# An antibody Fv against a bacterial DUF6471 domain-containing protein

Target, the DUF6471 domain-containing protein: MWRETVSRIIKSEMSARGVKYQDLSDRLKTLGIQQSADNLRNKINKGILGADLFVQILLCLESQALDMVRVKGITEDVKKNAPNK

Starting Fv: VH: QVQLVQSGAEVKKPGSSVKVSCKASGYTGSFNIYSWVRQAPGQGLEYLGYIVAYLDKTNYNEKFKGRVTITADKSTSTAYMELSSLRSEDTAVYYCARDGSRVSPNDAMGVWGQGTMVTVSS VL: DVVMTQSPLSLPVTLGQPASISCRSSQSVEDSDGVIYLNWFQQRPGQSPRRLIYKGSNRSSGVPDRFSGSGSGTDFTLKISRVEAEDVGVYYCMQYQQTPPTFGQGTKLEIK

This is the structural model for those sequences.
Amino acid sequence: MWRETVSRIIKSEMSARGVKYQDLSDRLKTLGIQQSADNLRNKINKGILGADLFVQILLCLESQALDMVRVKGITEDVKKNAPNK
Amino acid sequence: QVQLVQSGAEVKKPGSSVKVSCKASGYTGSFNIYSWVRQAPGQGLEYLGYIVAYLDKTNYNEKFKGRVTITADKSTSTAYMELSSLRSEDTAVYYCARDGSRVSPNDAMGVWGQGTMVTVSS
Amino acid sequence: DVVMTQSPLSLPVTLGQPASISCRSSQSVEDSDGVIYLNWFQQRPGQSPRRLIYKGSNRSSGVPDRFSGSGSGTDFTLKISRVEAEDVGVYYCMQYQQTPPTFGQGTKLEIK
Repeated sequence: MWRETVSRIIKSEMSARGVKYQDLSDRLKTLGIQQSADNLRNKINKGILGADLFVQILLCLESQALDMVRVKGITEDVKKNAPNK
Repeated sequence: QVQLVQSGAEVKKPGSSVKVSCKASGYTGSFNIYSWVRQAPGQGLEYLGYIVAYLDKTNYNEKFKGRVTITADKSTSTAYMELSSLRSEDTAVYYCARDGSRVSPNDAMGVWGQGTMVTVSS
Repeated sequence: DVVMTQSPLSLPVTLGQPASISCRSSQSVEDSDGVIYLNWFQQRPGQSPRRLIYKGSNRSSGVPDRFSGSGSGTDFTLKISRVEAEDVGVYYCMQYQQTPPTFGQGTKLEIK
């Protein structure tokens, strides 16, 4: 649930700005952060990344704020669509 | 279409400073990287540094350590390069360069200014 | 710093003939995905540089298809299939895999 929430937060920001994984990789590189496009795709798809990389990604996407109301909505949507385990 | 227009030519004495401006027009998006490159007469291209304007994050070529300062003013879409303690070997054309698109995979120095001649002589 | 070495430094060519410019880096300019952080620039006499090729082999918008870039690892080539009069100028490779970005010395292309 939480990993998918993290993934959807980042992917929605990327989609809103038309930024693909290689574009994100290029932006991170200008900040001295070495993350290949495939590595970013893997980490973001799995929702497994350190909090530092999460902040760096949001800065490269020019995110103004993390809207906790929207995060709550994403979390609820993820829970509703999760398969029963 | 992004265009970069630089400030006019300057003649400076050794020991002084120069500040060159680079104004972008026709731009969309805000994640902009302004790079500065110089070219001494009859010589090749030499990288000075860059700024990520959104974050005021700079990176300088160590060769110019302590003498170069790069800044940006997002409200006017203008980048600046200041070079201090000028010497005759700093005589060169100074170029700014920038990405042409916020999402383009070819954003490394895709658009160049017209250049600014800086002459350092006594 | 990554040293970029171009050859030849001077390249006289007959109109309509092919031209080839080599660029060698002191370290690999590829990332773990094989993405090549190498651009080629053209500087016509009296003009600002213009980017021709980005990320090893991609032509910038408006660049004629007679220009092509190739190579991998540490060895890269810019080719012009049929040289035209407007191609006169100096050509530079630049790596930006490692900080700081660095240029080759330039190759001056002239018409014989």

Binder residues carry the prefix H: or L: for the heavy or light chain, and target residues carry none. Numbering is sequential along each chain and follows no antibody scheme. All structures and outcomes here are computed; none is measured.

The site centres on the target helix bearing Gln22, Asp26, Arg27, Lys29, Thr30 and Leu31. The heavy chain covers Arg27, Thr30 and Leu31, together with nearby Leu59, Cys60 and Glu62. The light chain meets Gln22, Asp26 and Lys29, and reaches Ser36, Ala37 and Asp38, where a loop enters another helix.

Each variant is built on and compared with the baseline, the best design up to that point.

## 1. H:K57H/H:N106G

Against the starting Fv, H:K57H/H:N106G is predicted to bind better. H:His57 rests on Leu31 as the lysine did, while H:Gly106 grazes Asp26 where the asparagine had no steady contact. A largely neutral ring may suit the leucine better than a charged chain, or glycine may relax CDR-H3, but the two effects cannot be separated. Both mutations enter the baseline.

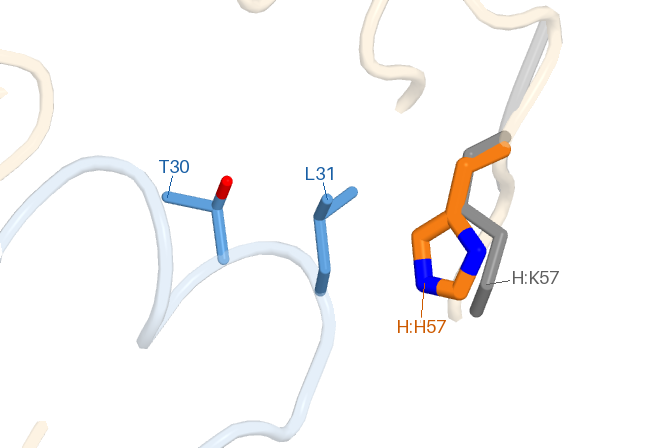
H:K57H beside Thr30 and Leu31, with the old side chain in gray, the new one in orange and target residues in blue. Dashes in these pictures mark polar contacts in a single prediction; the text counts only contacts that most of the models share.

## 2. H:S104H/L:Y37Q

There is reason to expect that H:S104H/L:Y37Q makes binding weaker. H:His104 stays against Asp23 and bonds to it, in place of the serine's hydrogen bond to Asp26. L:Tyr37 bonds to Gln22 and lies against Lys29, whereas glutamine only skims Asp26 and Lys29. H:Pro105 also comes away from Asp26 and Thr30, so lost packing may outweigh the new bonds. The baseline stands.

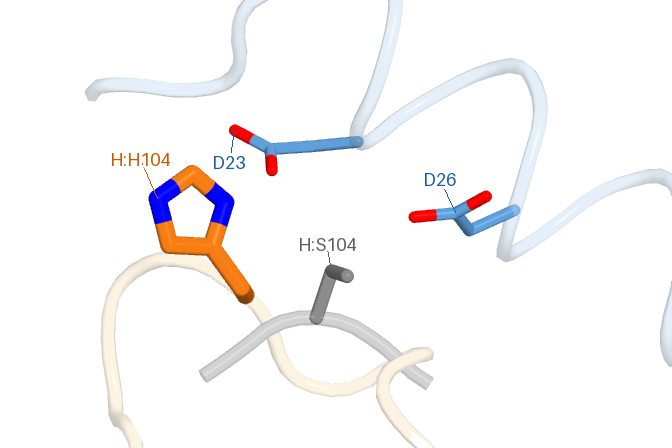
H:S104H with Asp23 and Asp26.

## 3. H:F31L/H:H57G

With H:F31L/H:H57G installed, the Fv is predicted to be an inferior binder. H:Leu31 still meets Arg27 and Cys60 but gives up the phenylalanine's packing and backbone hydrogen bond with Glu62. H:Gly57 has no side chain to lay on the target's Leu31. Both mutations reduce contact, so either could be responsible, and neither is kept.

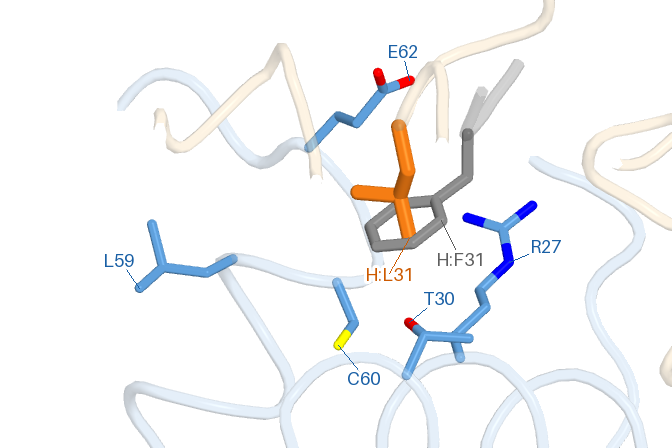
H:F31L among Arg27, Thr30, Leu59, Cys60 and Glu62.

## 4. L:Q97Y

On this prediction, L:Q97Y would make binding much the same. The glutamine bonds to Lys29 through both side chain and backbone. Tyrosine keeps the backbone bond, adds another to Gln34, and leans on Lys29 in place of the side-chain bond. The exchange appears about even, and L:Gln97 stays.

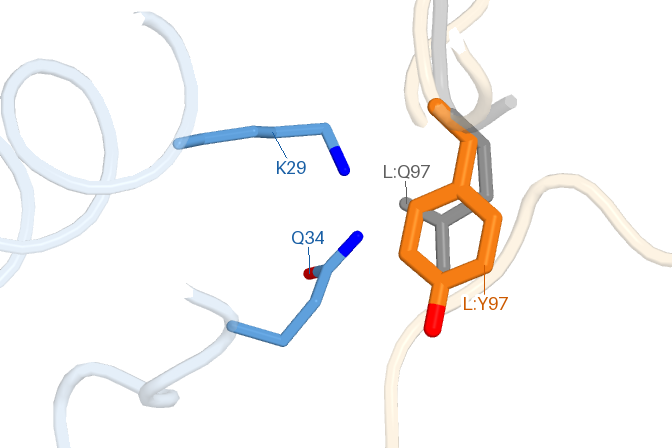
L:Q97Y with Lys29 and Gln34.

## 5. H:L55N

In the computational screen, H:L55N is predicted to weaken binding. H:Leu55 sits against the target's Leu31 and Leu59, while asparagine scarcely reaches Leu31 and loses Leu59. The two side chains are similar in size, which suggests that a polar amide is a poor partner for this hydrophobic patch. Leucine is retained.

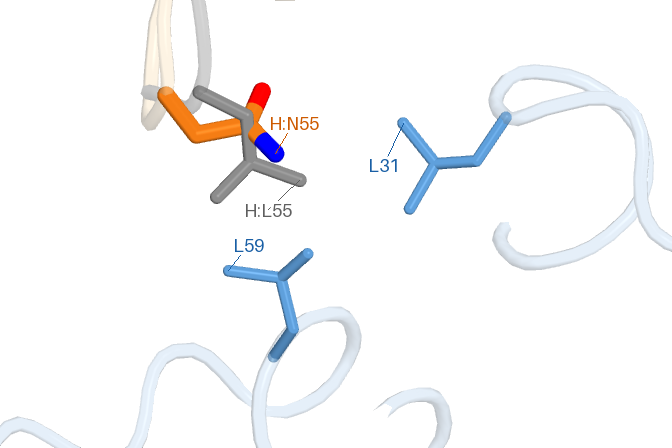
H:L55N facing the target's Leu31 and Leu59.

## 6. H:S30A/H:L55F

The binder with H:S30A/H:L55F is expected to underperform the baseline. H:Ser30 only brushes Arg27 and Glu62 in the baseline, and alanine brushes Glu62 alone. H:Phe55 keeps the contacts with Leu31 and Leu59, and H:Val52 now meets Thr30. The contacts do not explain the decline, although a flat ring may fit less well than branched leucine. The pair is set aside.

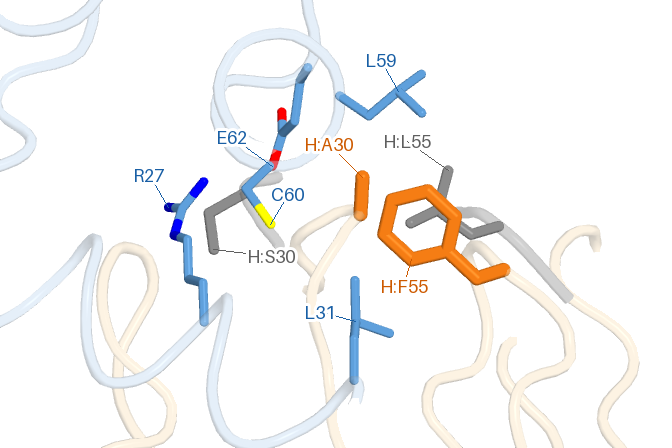
H:S30A/H:L55F with the target's Arg27, Leu31, Leu59, Cys60 and Glu62.

## 7. H:P105E/L:D33Y

Against the baseline, H:P105E/L:D33Y is predicted to bind far worse. The variant cannot be placed reliably on the target, so only the old contacts offer clues. H:Pro105 lies on Asp26, Arg27 and Thr30, where glutamate would bring a like charge toward Asp26. L:Asp33 bonds to Ser36 and the backbone of Ala37 and Asp38, much as a carboxylate caps the start of a helix. Tyrosine probably cannot copy that arrangement. Neither mutation is kept.

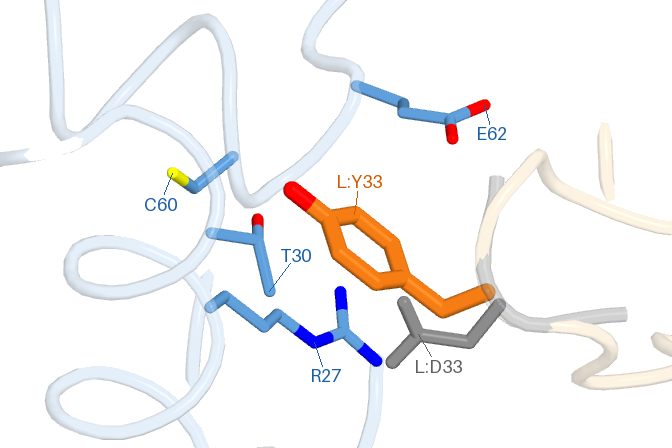
L:D33Y, with the baseline laid onto the variant's pose and Arg27, Thr30, Cys60 and Glu62 drawn.

## 8. H:F31I/L:Y37F

There is reason to expect weaker binding from H:F31I/L:Y37F. H:Ile31 holds Cys60 and Glu62 but loses Arg27, a residue that often pairs well with aromatic rings. L:Phe37 still lies against Lys29 but lacks the hydroxyl that bonded to Gln22. Either loss could matter, and the baseline is unchanged.

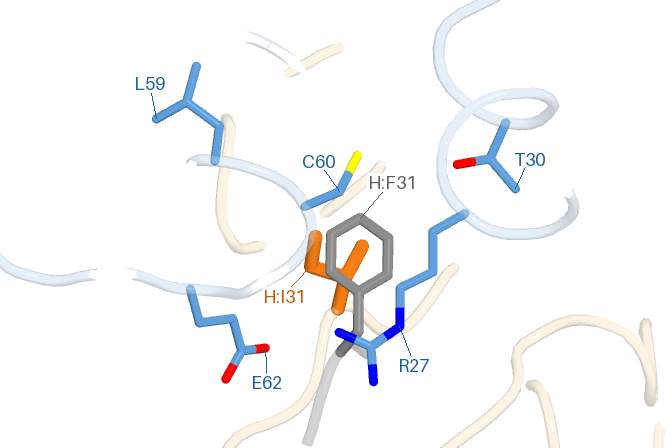
H:F31I among Arg27, Thr30, Leu59, Cys60 and Glu62.

## 9. H:F31D/L:D33R

With H:F31D/L:D33R installed, the Fv is predicted to be a far inferior binder. No dependable binding geometry emerges. Judging from the baseline, H:Asp31 would replace a well-packed ring with a negative charge near Glu62. L:Arg33 might complement Asp38, but its side chain cannot accept hydrogen bonds from the backbone as aspartate does. Both are dropped.

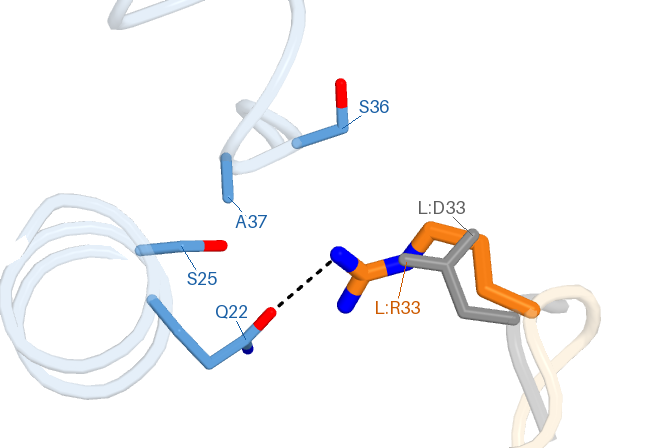
L:D33R, with the baseline laid onto the variant's pose and Gln22, Ser25, Ser36 and Ala37 drawn.

## 10. H:F31W

On this prediction, H:F31W would make binding stronger. Like phenylalanine, tryptophan lies against Arg27, Cys60 and Glu62 and keeps the backbone hydrogen bond with Glu62. Since the partners are unchanged, the gain plausibly comes from the broader indole covering them more fully. Here the effect belongs to a single mutation, and H:Trp31 joins the baseline.

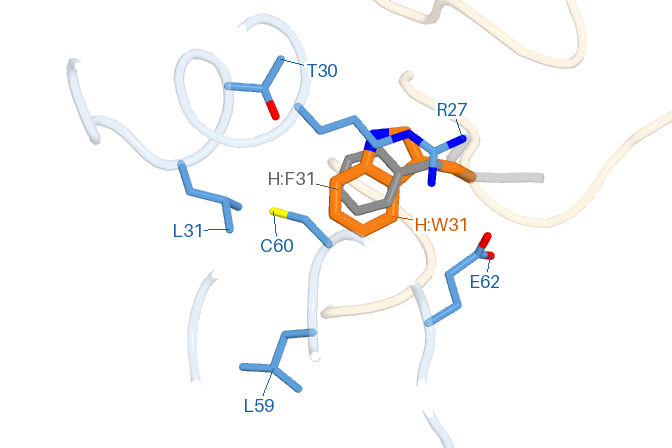
H:F31W among the target's Arg27, Thr30, Leu31, Leu59, Cys60 and Glu62.

## 11. H:V52F/L:D31W

In the screen, H:V52F/L:D31W is predicted to weaken binding greatly. H:Val52 lies at the margin of the target's Thr30 and Leu31, and L:Asp31 just reaches Ser36. The modelled complex is too uncertain to assign new contacts. One or both large rings may crowd the interface, since a light contact need not mean spare room. The baseline stands.

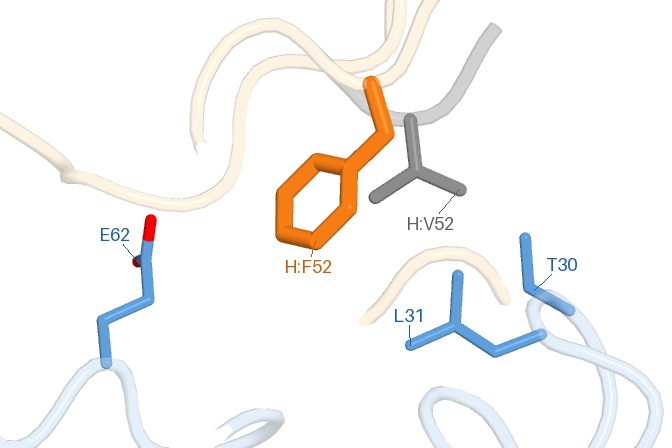
H:V52F with the target's Thr30, Leu31 and Glu62.

## 12. L:I36A/L:P101W

The binder with L:I36A/L:P101W is predicted to outbind the baseline. Neither position has a steady contact with the target before or after, but L:Tyr37 gains a hydrogen bond to Asp26. The benefit is presumably indirect, perhaps through a shift in the light-chain loops, and cannot be assigned to either mutation. Both are carried forward.

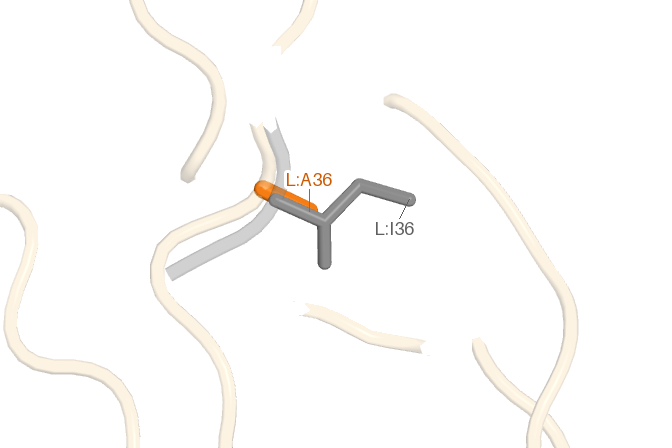
L:I36A, with no target residue near enough to draw.

## 13. H:W31Y/L:Q97Y

Against the baseline, H:W31Y/L:Q97Y is predicted to bind worse. H:Tyr31 keeps the tryptophan's partners with a smaller ring. L:Tyr97 retains the backbone bond with Lys29 but loses the side-chain bond. L:Q97Y alone was about neutral in variant 4, which points toward the loss of the indole, although that comparison used an earlier baseline. Neither is adopted.

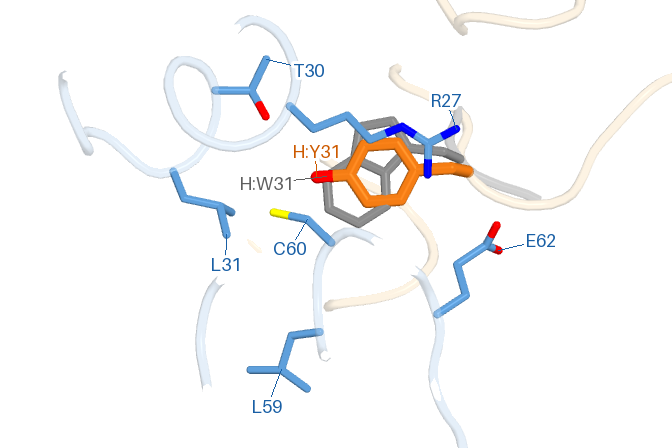
H:W31Y among the target's Arg27, Thr30, Leu31, Leu59, Cys60 and Glu62.

## 14. L:Y96F

There is reason to expect that L:Y96F makes binding neither stronger nor weaker. Either ring makes only glancing contact with Lys29, so the hydroxyl seems to contribute little. A hydrogen bond appears between H:Ser104 and Asp23 without evident benefit. The baseline keeps L:Tyr96.

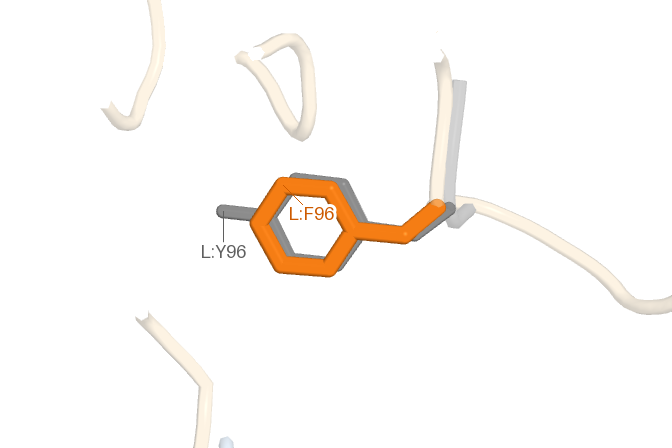
L:Y96F, with no target residue within drawing range.

## 15. L:V35D/L:Y37L

With L:V35D/L:Y37L installed, the Fv is expected to be a far poorer binder. L:Asp35 grazes Gln22 as valine did, but L:Leu37 loses the tyrosine's bonds to Gln22 and Asp26 and its contact with Lys29. L:Ser32 and L:Asp33 both lose their bonds to Ser36, L:Asp33 loses its bond to the Asp38 backbone, and L:Asp31 comes near the like-charged Asp26. The pair appears to unsettle much of CDR-L1 and is not kept.

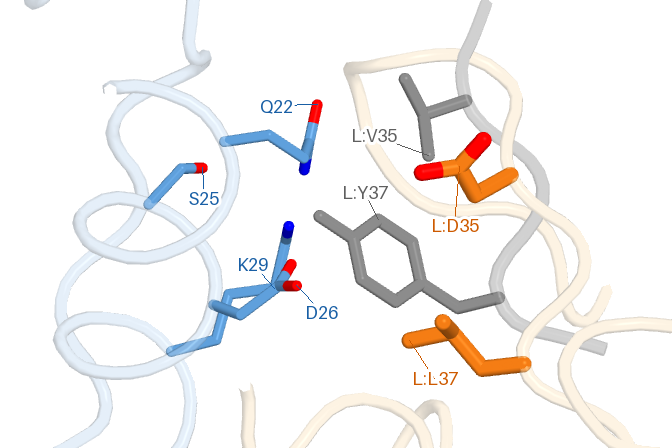
L:V35D/L:Y37L with Gln22, Ser25, Asp26 and Lys29.

## 16. H:W31Y/L:K55N

On this prediction, H:W31Y/L:K55N would make binding far weaker. H:Tyr31 preserves the tryptophan's contacts and adds hydrogen bonds to Thr30 and the Arg27 backbone. L:Asn55, however, forfeits the lysine's salt bridge with Asp26, and L:Ser32 loses its bond to Ser36. The decline is steeper than in variant 13, which shares H:W31Y, suggesting that the salt bridge matters. The baseline is unchanged.

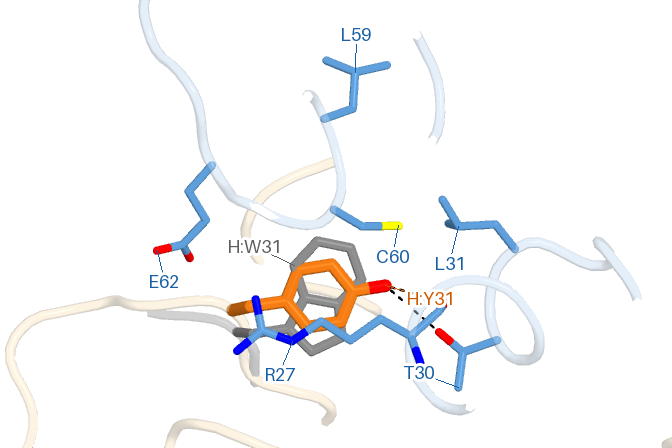
H:W31Y with the target's Arg27, Thr30, Leu31, Leu59, Cys60 and Glu62.

## 17. H:Y54W/L:Y37M

In the screen, H:Y54W/L:Y37M is predicted to weaken binding sharply. H:Trp54 stays on Glu62 and adds a hydrogen bond to the Leu59 backbone. L:Met37 still touches Lys29 but loses the bonds to Gln22 and Asp26, and L:Gln97 loses its backbone bond with Lys29. The light-chain losses are the likelier cause, though they are not isolated. Neither mutation is kept.

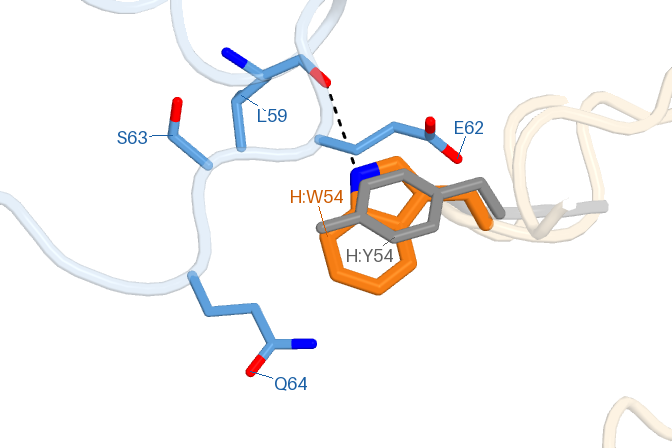
H:Y54W with Leu59, Glu62, Ser63 and Gln64.

## The best design

Variant 12 ranks highest, carrying H:F31W/H:K57H/H:N106G/L:I36A/L:P101W. It is predicted to bind far better than the starting Fv, and its interface is modelled with moderate confidence.

Final Fv: VH: QVQLVQSGAEVKKPGSSVKVSCKASGYTGSWNIYSWVRQAPGQGLEYLGYIVAYLDHTNYNEKFKGRVTITADKSTSTAYMELSSLRSEDTAVYYCARDGSRVSPGDAMGVWGQGTMVTVSS VL: DVVMTQSPLSLPVTLGQPASISCRSSQSVEDSDGVAYLNWFQQRPGQSPRRLIYKGSNRSSGVPDRFSGSGSGTDFTLKISRVEAEDVGVYYCMQYQQTPWTFGQGTKLEIK

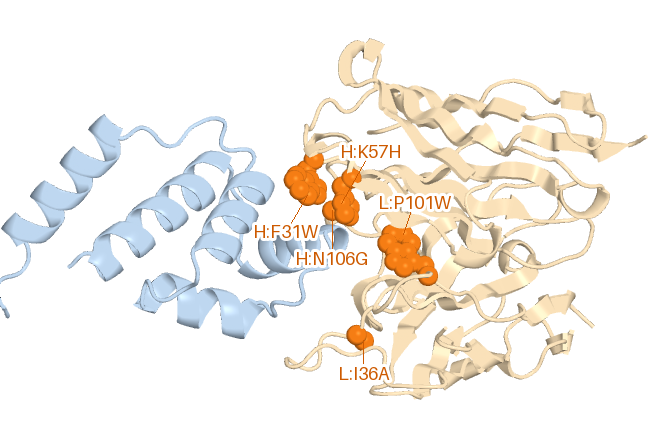
The whole final complex, with the target in pale blue, the binder in pale orange and side chains that differ from the start as orange spheres.

## What the target wants

On the heavy chain, the predictions favor a broad aromatic ring against Arg27, Cys60 and Glu62, with H:Trp31 the best of those tried. They also favor aliphatic H:Leu55 on the target's Leu31 and Leu59. Single mutations support both preferences. H:Ile33, H:Tyr50 and H:His57 complete the contact around Thr30, while H:Ser30 and H:Tyr54 meet Glu62.

On the light chain, they favor well-placed polar groups. L:Tyr37 offers a hydroxyl to Gln22 and Asp26 and a ring to Lys29, L:Lys55 pairs with Asp26, and L:Asp33 bonds to Ser36 and the following backbone despite the charge of Asp38. Every variant replacing one of these ranks lower, though always with a second mutation present. L:Gln97 bonds to Lys29 but tolerates tyrosine, and L:Tyr96 tolerates phenylalanine. L:Ala36 and L:Trp101 are favored as a pair without steady target contact.

The predictions argue against a smaller or charged replacement for H:Trp31, a polar one for H:Leu55, and removal of the light chain's polar anchors. With less certainty, they also disfavor an acid in place of H:Pro105 and bulky rings in place of H:Val52 or L:Asp31.